Designing a minibinder for sporulation protein YqfC

The target is sporulation protein YqfC from Monoglobus, possibly a single domain of it.

Target sequence: MSKNKPSRKRDNQNNQPSLKEKLADAIDISKNVMLGVPLVTMVGDRELTIENYVGIIEYGEDIIRIKCKAVNVSITGKNLELKTMTDEFLYITGRFKCFSYEY

Starting binder sequence: MSEEEEDLSLKLDAEKGTLTITFENFRGNKITFKPFPPFKEVLKKAGIENIDDEEYKELAKDYEDIIFEIFKKEMKKRKS

Every structure here, and every verdict on whether a mutation helps, hurts or preserves binding, is computed rather than measured.

Q: What happens with I31L and F33L, both in the binder's third strand?

A: Computed binding goes up, and this design becomes the incumbent, the one that later steps build on and are compared with. Both positions keep their backbone hydrogen bonds, to target M42 and V40 respectively. The smaller L33 still lies against target M42 and F99 but gives up packing with V40 and Y101. Elsewhere, binder G17 gains a backbone bond to target Y103, which may mean the strands pair more fully.

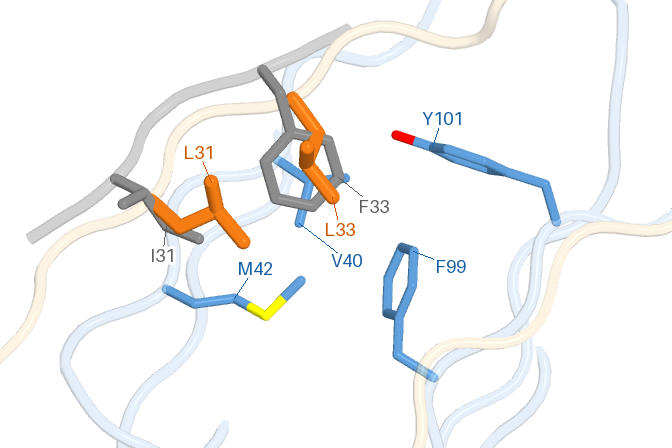
I31L and F33L beside target V40, M42, F99 and Y101, with old side chains in gray, new ones in orange and target residues in blue. In every panel, a dashed line is a polar contact in that particular model; the text goes by what most predictions agree on, which may be fewer bonds.

Q: How do the loop mutations N29E and K34L fare?

A: Computed binding holds about level, so the incumbent stays. Position 29 bonds to target G44 through its backbone, which glutamate can do as well as asparagine. Leucine at 34 rests on target L39 just as lysine did.

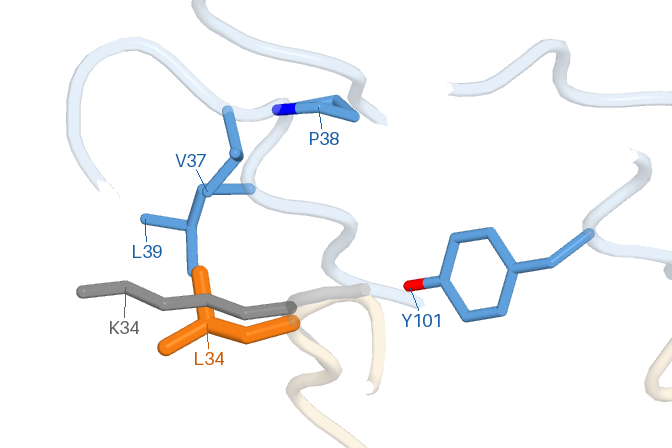
K34L near target V37, P38, L39 and Y101.

Q: What about L33F, with L59Q and D62K in the second helix?

A: Computed binding goes down. Phenylalanine regains its contacts with target V40 and Y101, while the bond from binder G17 to target Y103 disappears again. Q59 loses target L23, and K62 no longer touches target K20, plausibly because like charges repel. No single mutation can be assigned the blame.

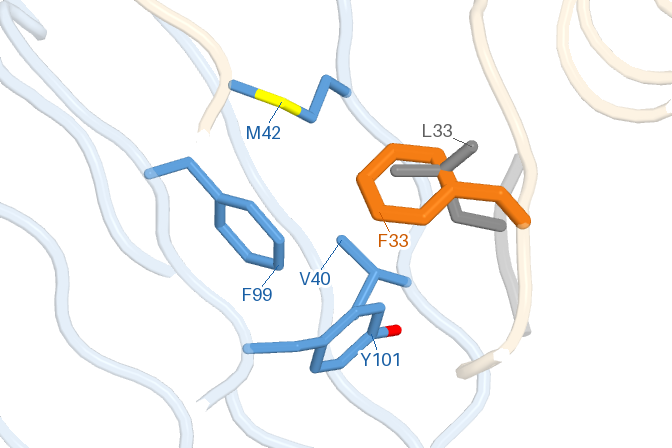
L33F among target V40, M42, F99 and Y101.

Q: What do F23W and D62G do?

A: They lower computed binding. Binder F23, in the second strand, nestles among target M42, D45 and F96 through F99, with a backbone bond to K97. Tryptophan loses that bond and the packing with F96, K97 and C98, suggesting it is too bulky. Glycine at 62 also gives up target K20.

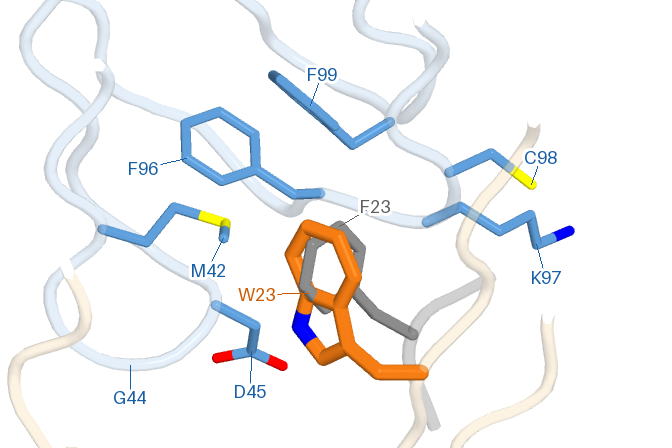
F23W with target M42, G44, D45 and F96 through F99.

Q: How does the design respond to L19F and P35K?

A: Computed binding falls sharply. F19, in the second strand, keeps leucine's backbone bond and packing with target Y101. In the loop, K35 picks up target A70 but loses P38 and Y101. A flexible, charged chain may be a poor substitute for proline's compact ring in this largely nonpolar patch.

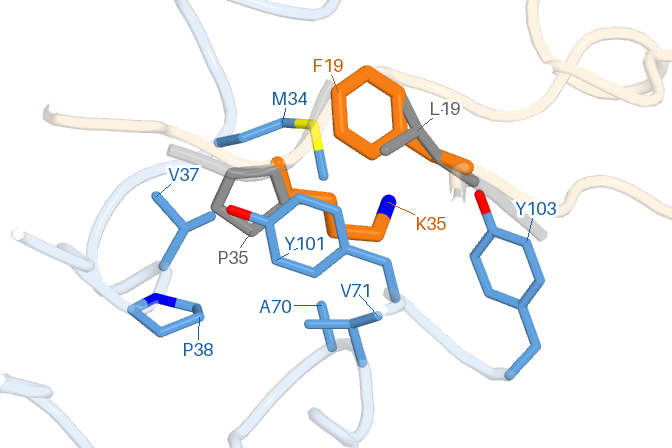
L19F and P35K near target M34, V37, P38, A70, V71, Y101 and Y103.

Q: What comes of G17I and F36W?

A: Computed binding goes down. At the start of the second strand, I17 trades glycine's backbone bond to target Y103 for packing against it. W36 keeps its own backbone bond to that tyrosine and adds contact with target Y101. Extra nonpolar contact evidently does not guarantee a predicted gain.

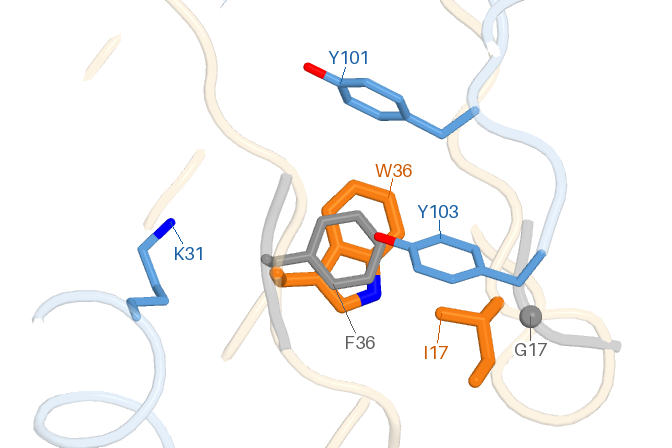
G17I and F36W beside target K31, Y101 and Y103.

Q: What about the helix mutations E41M, K45A and L59A?

A: Computed binding rises, and all three pass into the new incumbent. E41 had no lasting contact, whereas M41 reaches target S30 and M34. The alanines do less than their predecessors: A45 keeps target A26 but loses I29, and A59 keeps target L19 but loses L23. A nonpolar side chain meeting a target methionine is an appealing explanation, though no variant isolates it.

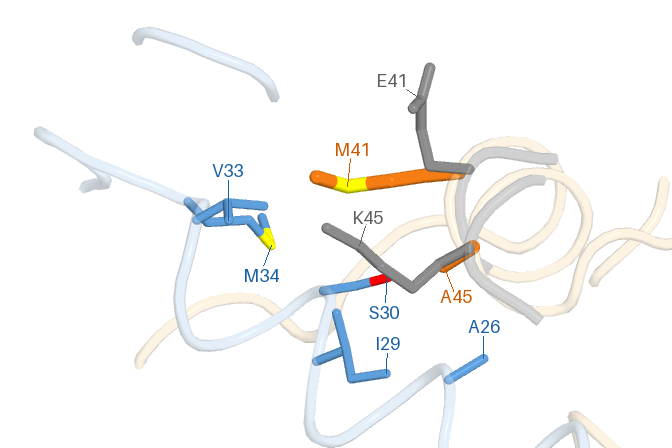
E41M and K45A alongside target A26, I29, S30, V33 and M34.

Q: How do G17P, L19E and F23W play out in the second strand?

A: Computed binding drops steeply, and the binder can no longer be placed reliably. The original residues made backbone bonds to target Y103, Y101 and K97, respectively. Proline cannot donate such a bond, glutamate puts charge against an aromatic ring, and tryptophan has already appeared in a losing step, so any of them could contribute.

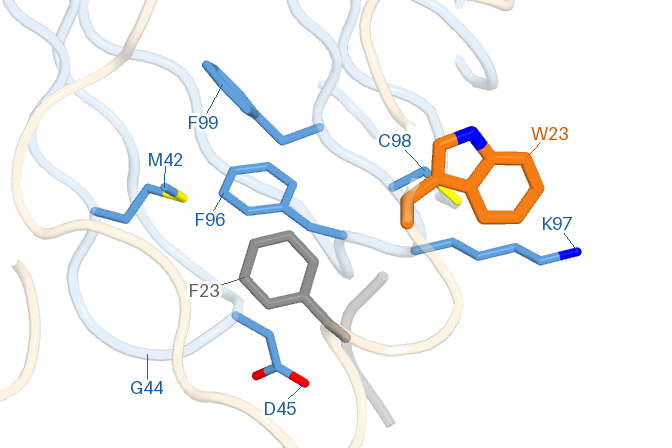
F23W, laid onto the earlier design's pose, with target M42, G44, D45 and F96 through F99.

Q: What follows from L19R and V42I?

A: A large fall in computed binding follows. R19 keeps the backbone bond to target Y101 but no longer lies against its ring. In the first helix, I42 retains target A26 and I27 yet loses L23, despite being larger than valine. The fit may be disturbed at both sites.

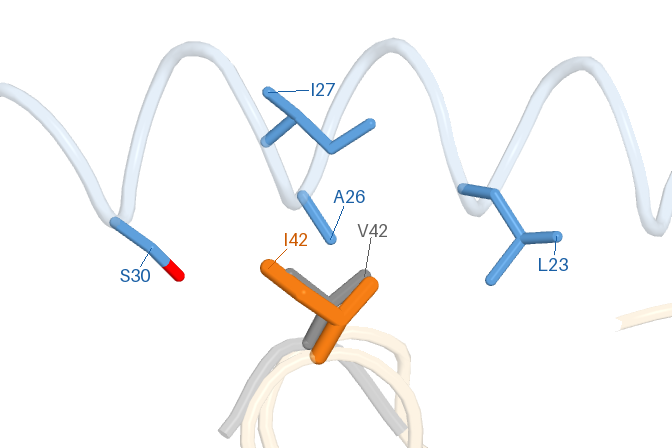
V42I facing target L23, A26, I27 and S30.

Q: What if L19E is combined with T32I and I67T?

A: Computed binding goes far down, with no dependable model of the complex. In the incumbent, these positions touch target Y101, L39 and I27, respectively. L19E and I67T both put polar groups where nonpolar ones met the target, a likely cost.

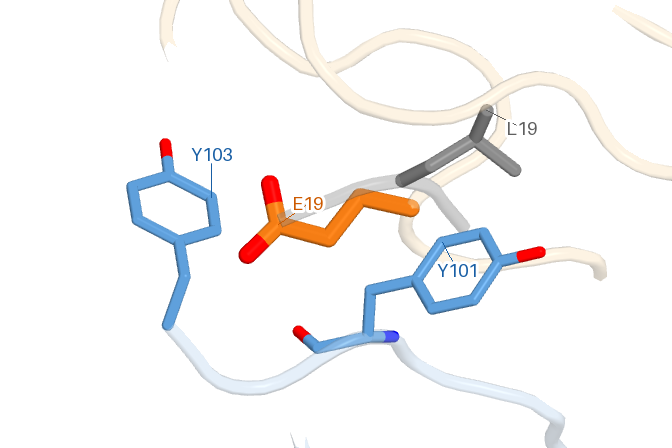
L19E near target Y101 and Y103.

Q: Where do T22L and P35V lead?

A: Computed binding declines. L22 still touches target C98, and V35 keeps proline's partners, target V37, P38, V71, Y101 and Y103. The contacts do not explain the loss, though proline's restraint on the loop could matter.

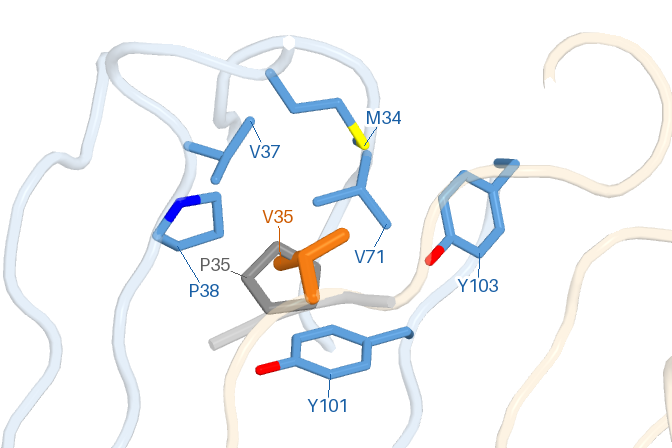
P35V among target M34, V37, P38, V71, Y101 and Y103.

Q: What is the effect of P37L and M41Q?

A: Computed binding goes down a long way. The binder's loop residue P37 sat against target I27, S30, K31 and M34, and leucine keeps only S30. The polar Q41 loses methionine's hold on target S30 and M34. Both mutations thus appear to loosen the same patch at the end of the target's helix.

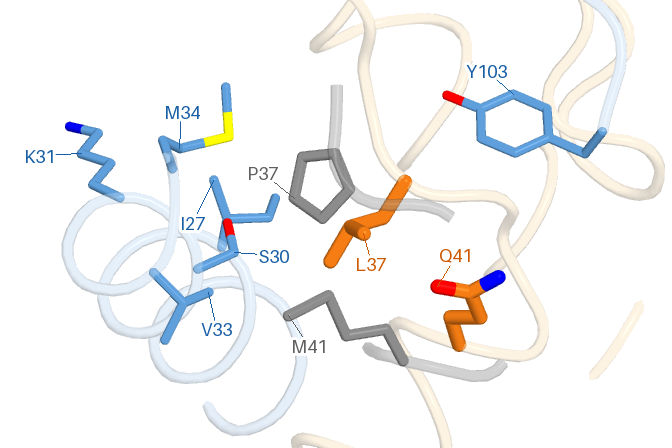
P37L and M41Q with target I27, S30, K31, V33, M34 and Y103.

Q: How do L19Y, A46I and Y63M work together?

A: They cut computed binding heavily. Y19 keeps its backbone bond but shifts its packing from target Y101 to Y103, and binder G17 and P35 lose their contacts with that residue. I46 settles against target K22 and L23, while M63 keeps target I27. Crowding by the new tyrosine is one possible cause.

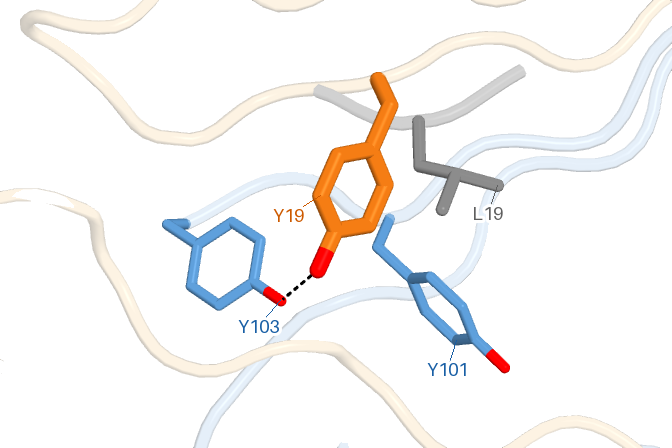
L19Y beside target Y101 and Y103.

Q: What about M41L and Y63R?

A: The drop in computed binding is large. L41 preserves the contacts with target S30 and M34 and adds a backbone bond to S30. In the second helix, Y63 lay against target I27, which arginine only grazes. Charge beside this nonpolar face seems the likelier problem.

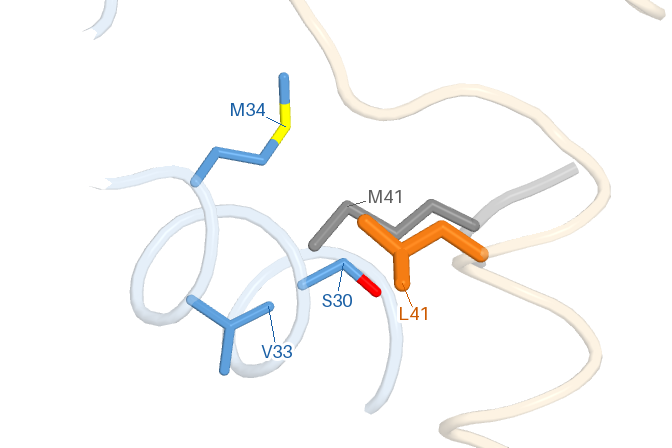
M41L near target S30, V33 and M34.

Q: What do I21D and V42I bring?

A: Computed binding plunges, and no trustworthy placement emerges. I21, midway along the second strand, both bonded to the backbone of target F99 and packed with it. Aspartate forms strands poorly and would probably bury a charge there. V42I, already part of a large loss, may add to the damage.

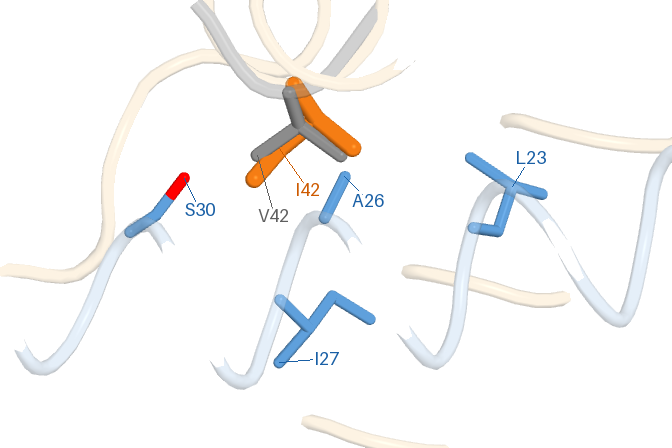
V42I opposite target L23, A26, I27 and S30.

Q: How do T22K and F36V turn out?

A: Computed binding is much lower. K22 still touches target C98, and V36 keeps the backbone bond to target Y103. Binder T20 loses target C98, but the contacts otherwise offer little explanation for so large a fall.

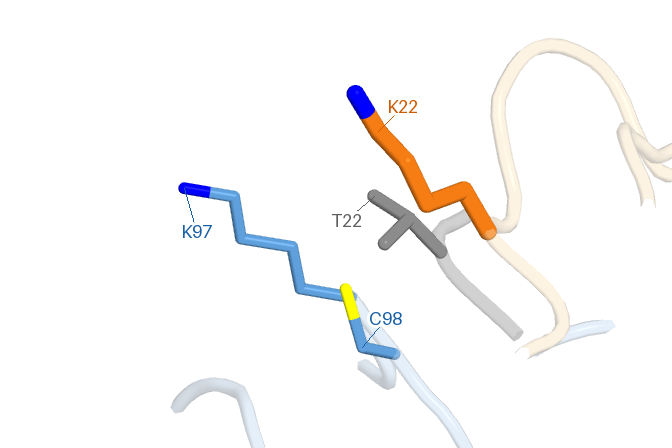
T22K next to target K97 and C98.

Q: What happens with N29L and A46E?

A: Computed binding falls a long way, leaving the binder's position uncertain. N29 only brushed target M42, V43 and G44, and A46 only brushed target K22 and A26. Such light contacts do not account for the result.

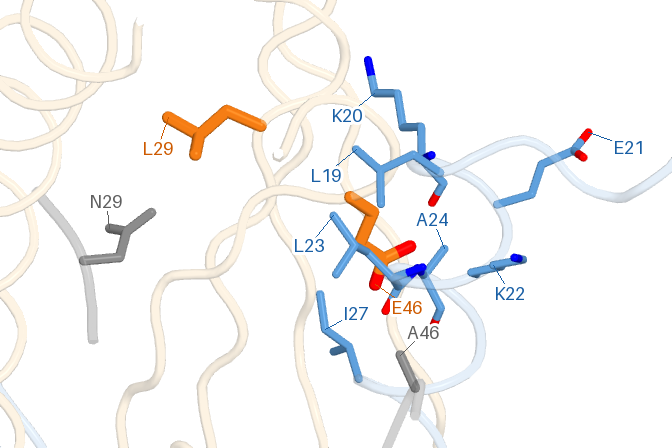
N29L and A46E, laid onto the earlier design's pose, with target L19 through A24 and I27.

Q: What is the result of F36L and I67M?

A: Computed binding goes down. L36 keeps the backbone bond to target Y103, and M67 still meets target I27. However, the nearby binder Y63 loses that isoleucine, hinting that methionine alters how the second helix sits.

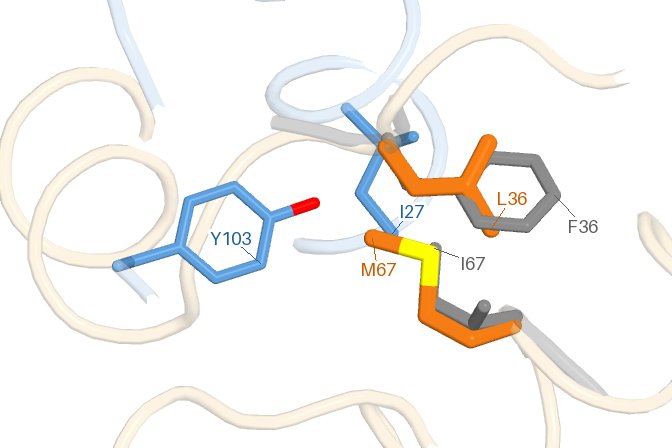
F36L and I67M with target I27 and Y103.

Q: How do I21L and F36P fare?

A: Computed binding goes up, and both join the incumbent. L21 preserves the backbone bond and packing with target F99. P36 keeps the bond to target Y103 and adds packing with Y101. Tryptophan made those same contacts in a losing step, so any benefit from proline may come from stiffening the loop, now proline from 35 through 38. The gain belongs to the pair, and it comes even though binder G17 loses its bond to target Y103, binder L19 its packing with target Y101, and binder M41 its contact with target M34.

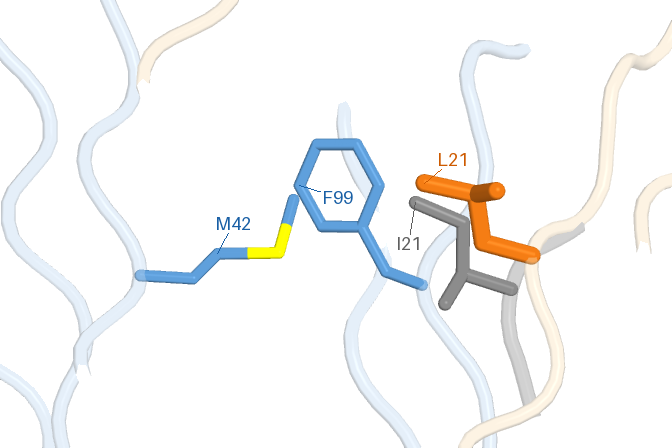
I21L against target M42 and F99.

That design is the best overall, carrying I21L, I31L, F33L, F36P, E41M, K45A and L59A. Its computed binding is far above the starting design's, and its interface is predicted with confidence.

Final binder sequence: MSEEEEDLSLKLDAEKGTLTLTFENFRGNKLTLKPPPPFKMVLKAAGIENIDDEEYKEAAKDYEDIIFEIFKKEMKKRKS

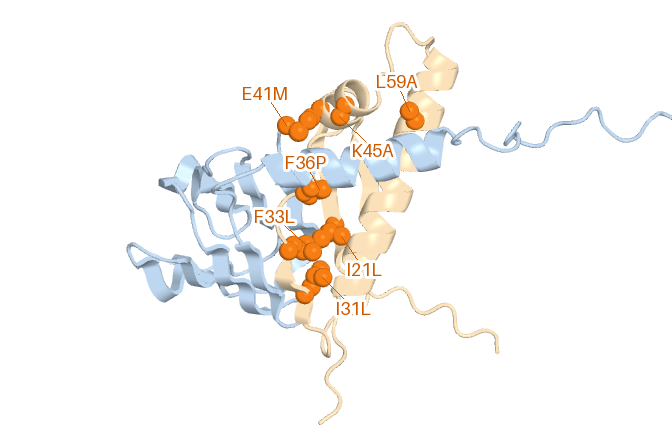
The whole final complex, with the target in pale blue, the binder in pale orange and side chains that differ from the start as orange spheres.

So what does YqfC want? The predictions favor backbone pairing along two of its strands: binder 19, 21 and 23 with target Y101, F99 and K97, and binder 31 and 33 with target M42 and V40. They favor leucine at 19, 21, 31 and 33, with phenylalanine at 23. Every step that put a charged or aromatic residue at 19, aspartate at 21 or tryptophan at 23 lowered computed binding, though always alongside other mutations.

In the binder's loop, the predictions favor proline at 35, 36 and 37, covering the target from I27 through P38 along with Y101 and Y103. Against the target's helix, they favor the largely nonpolar set of M41, V42, Y63, I66 and I67, with alanine sufficient at 45 and 59 and aspartate at 62 beside target K20. They suggest avoiding polar replacements on this face, isoleucine at 42, and bulk added only to make more contact.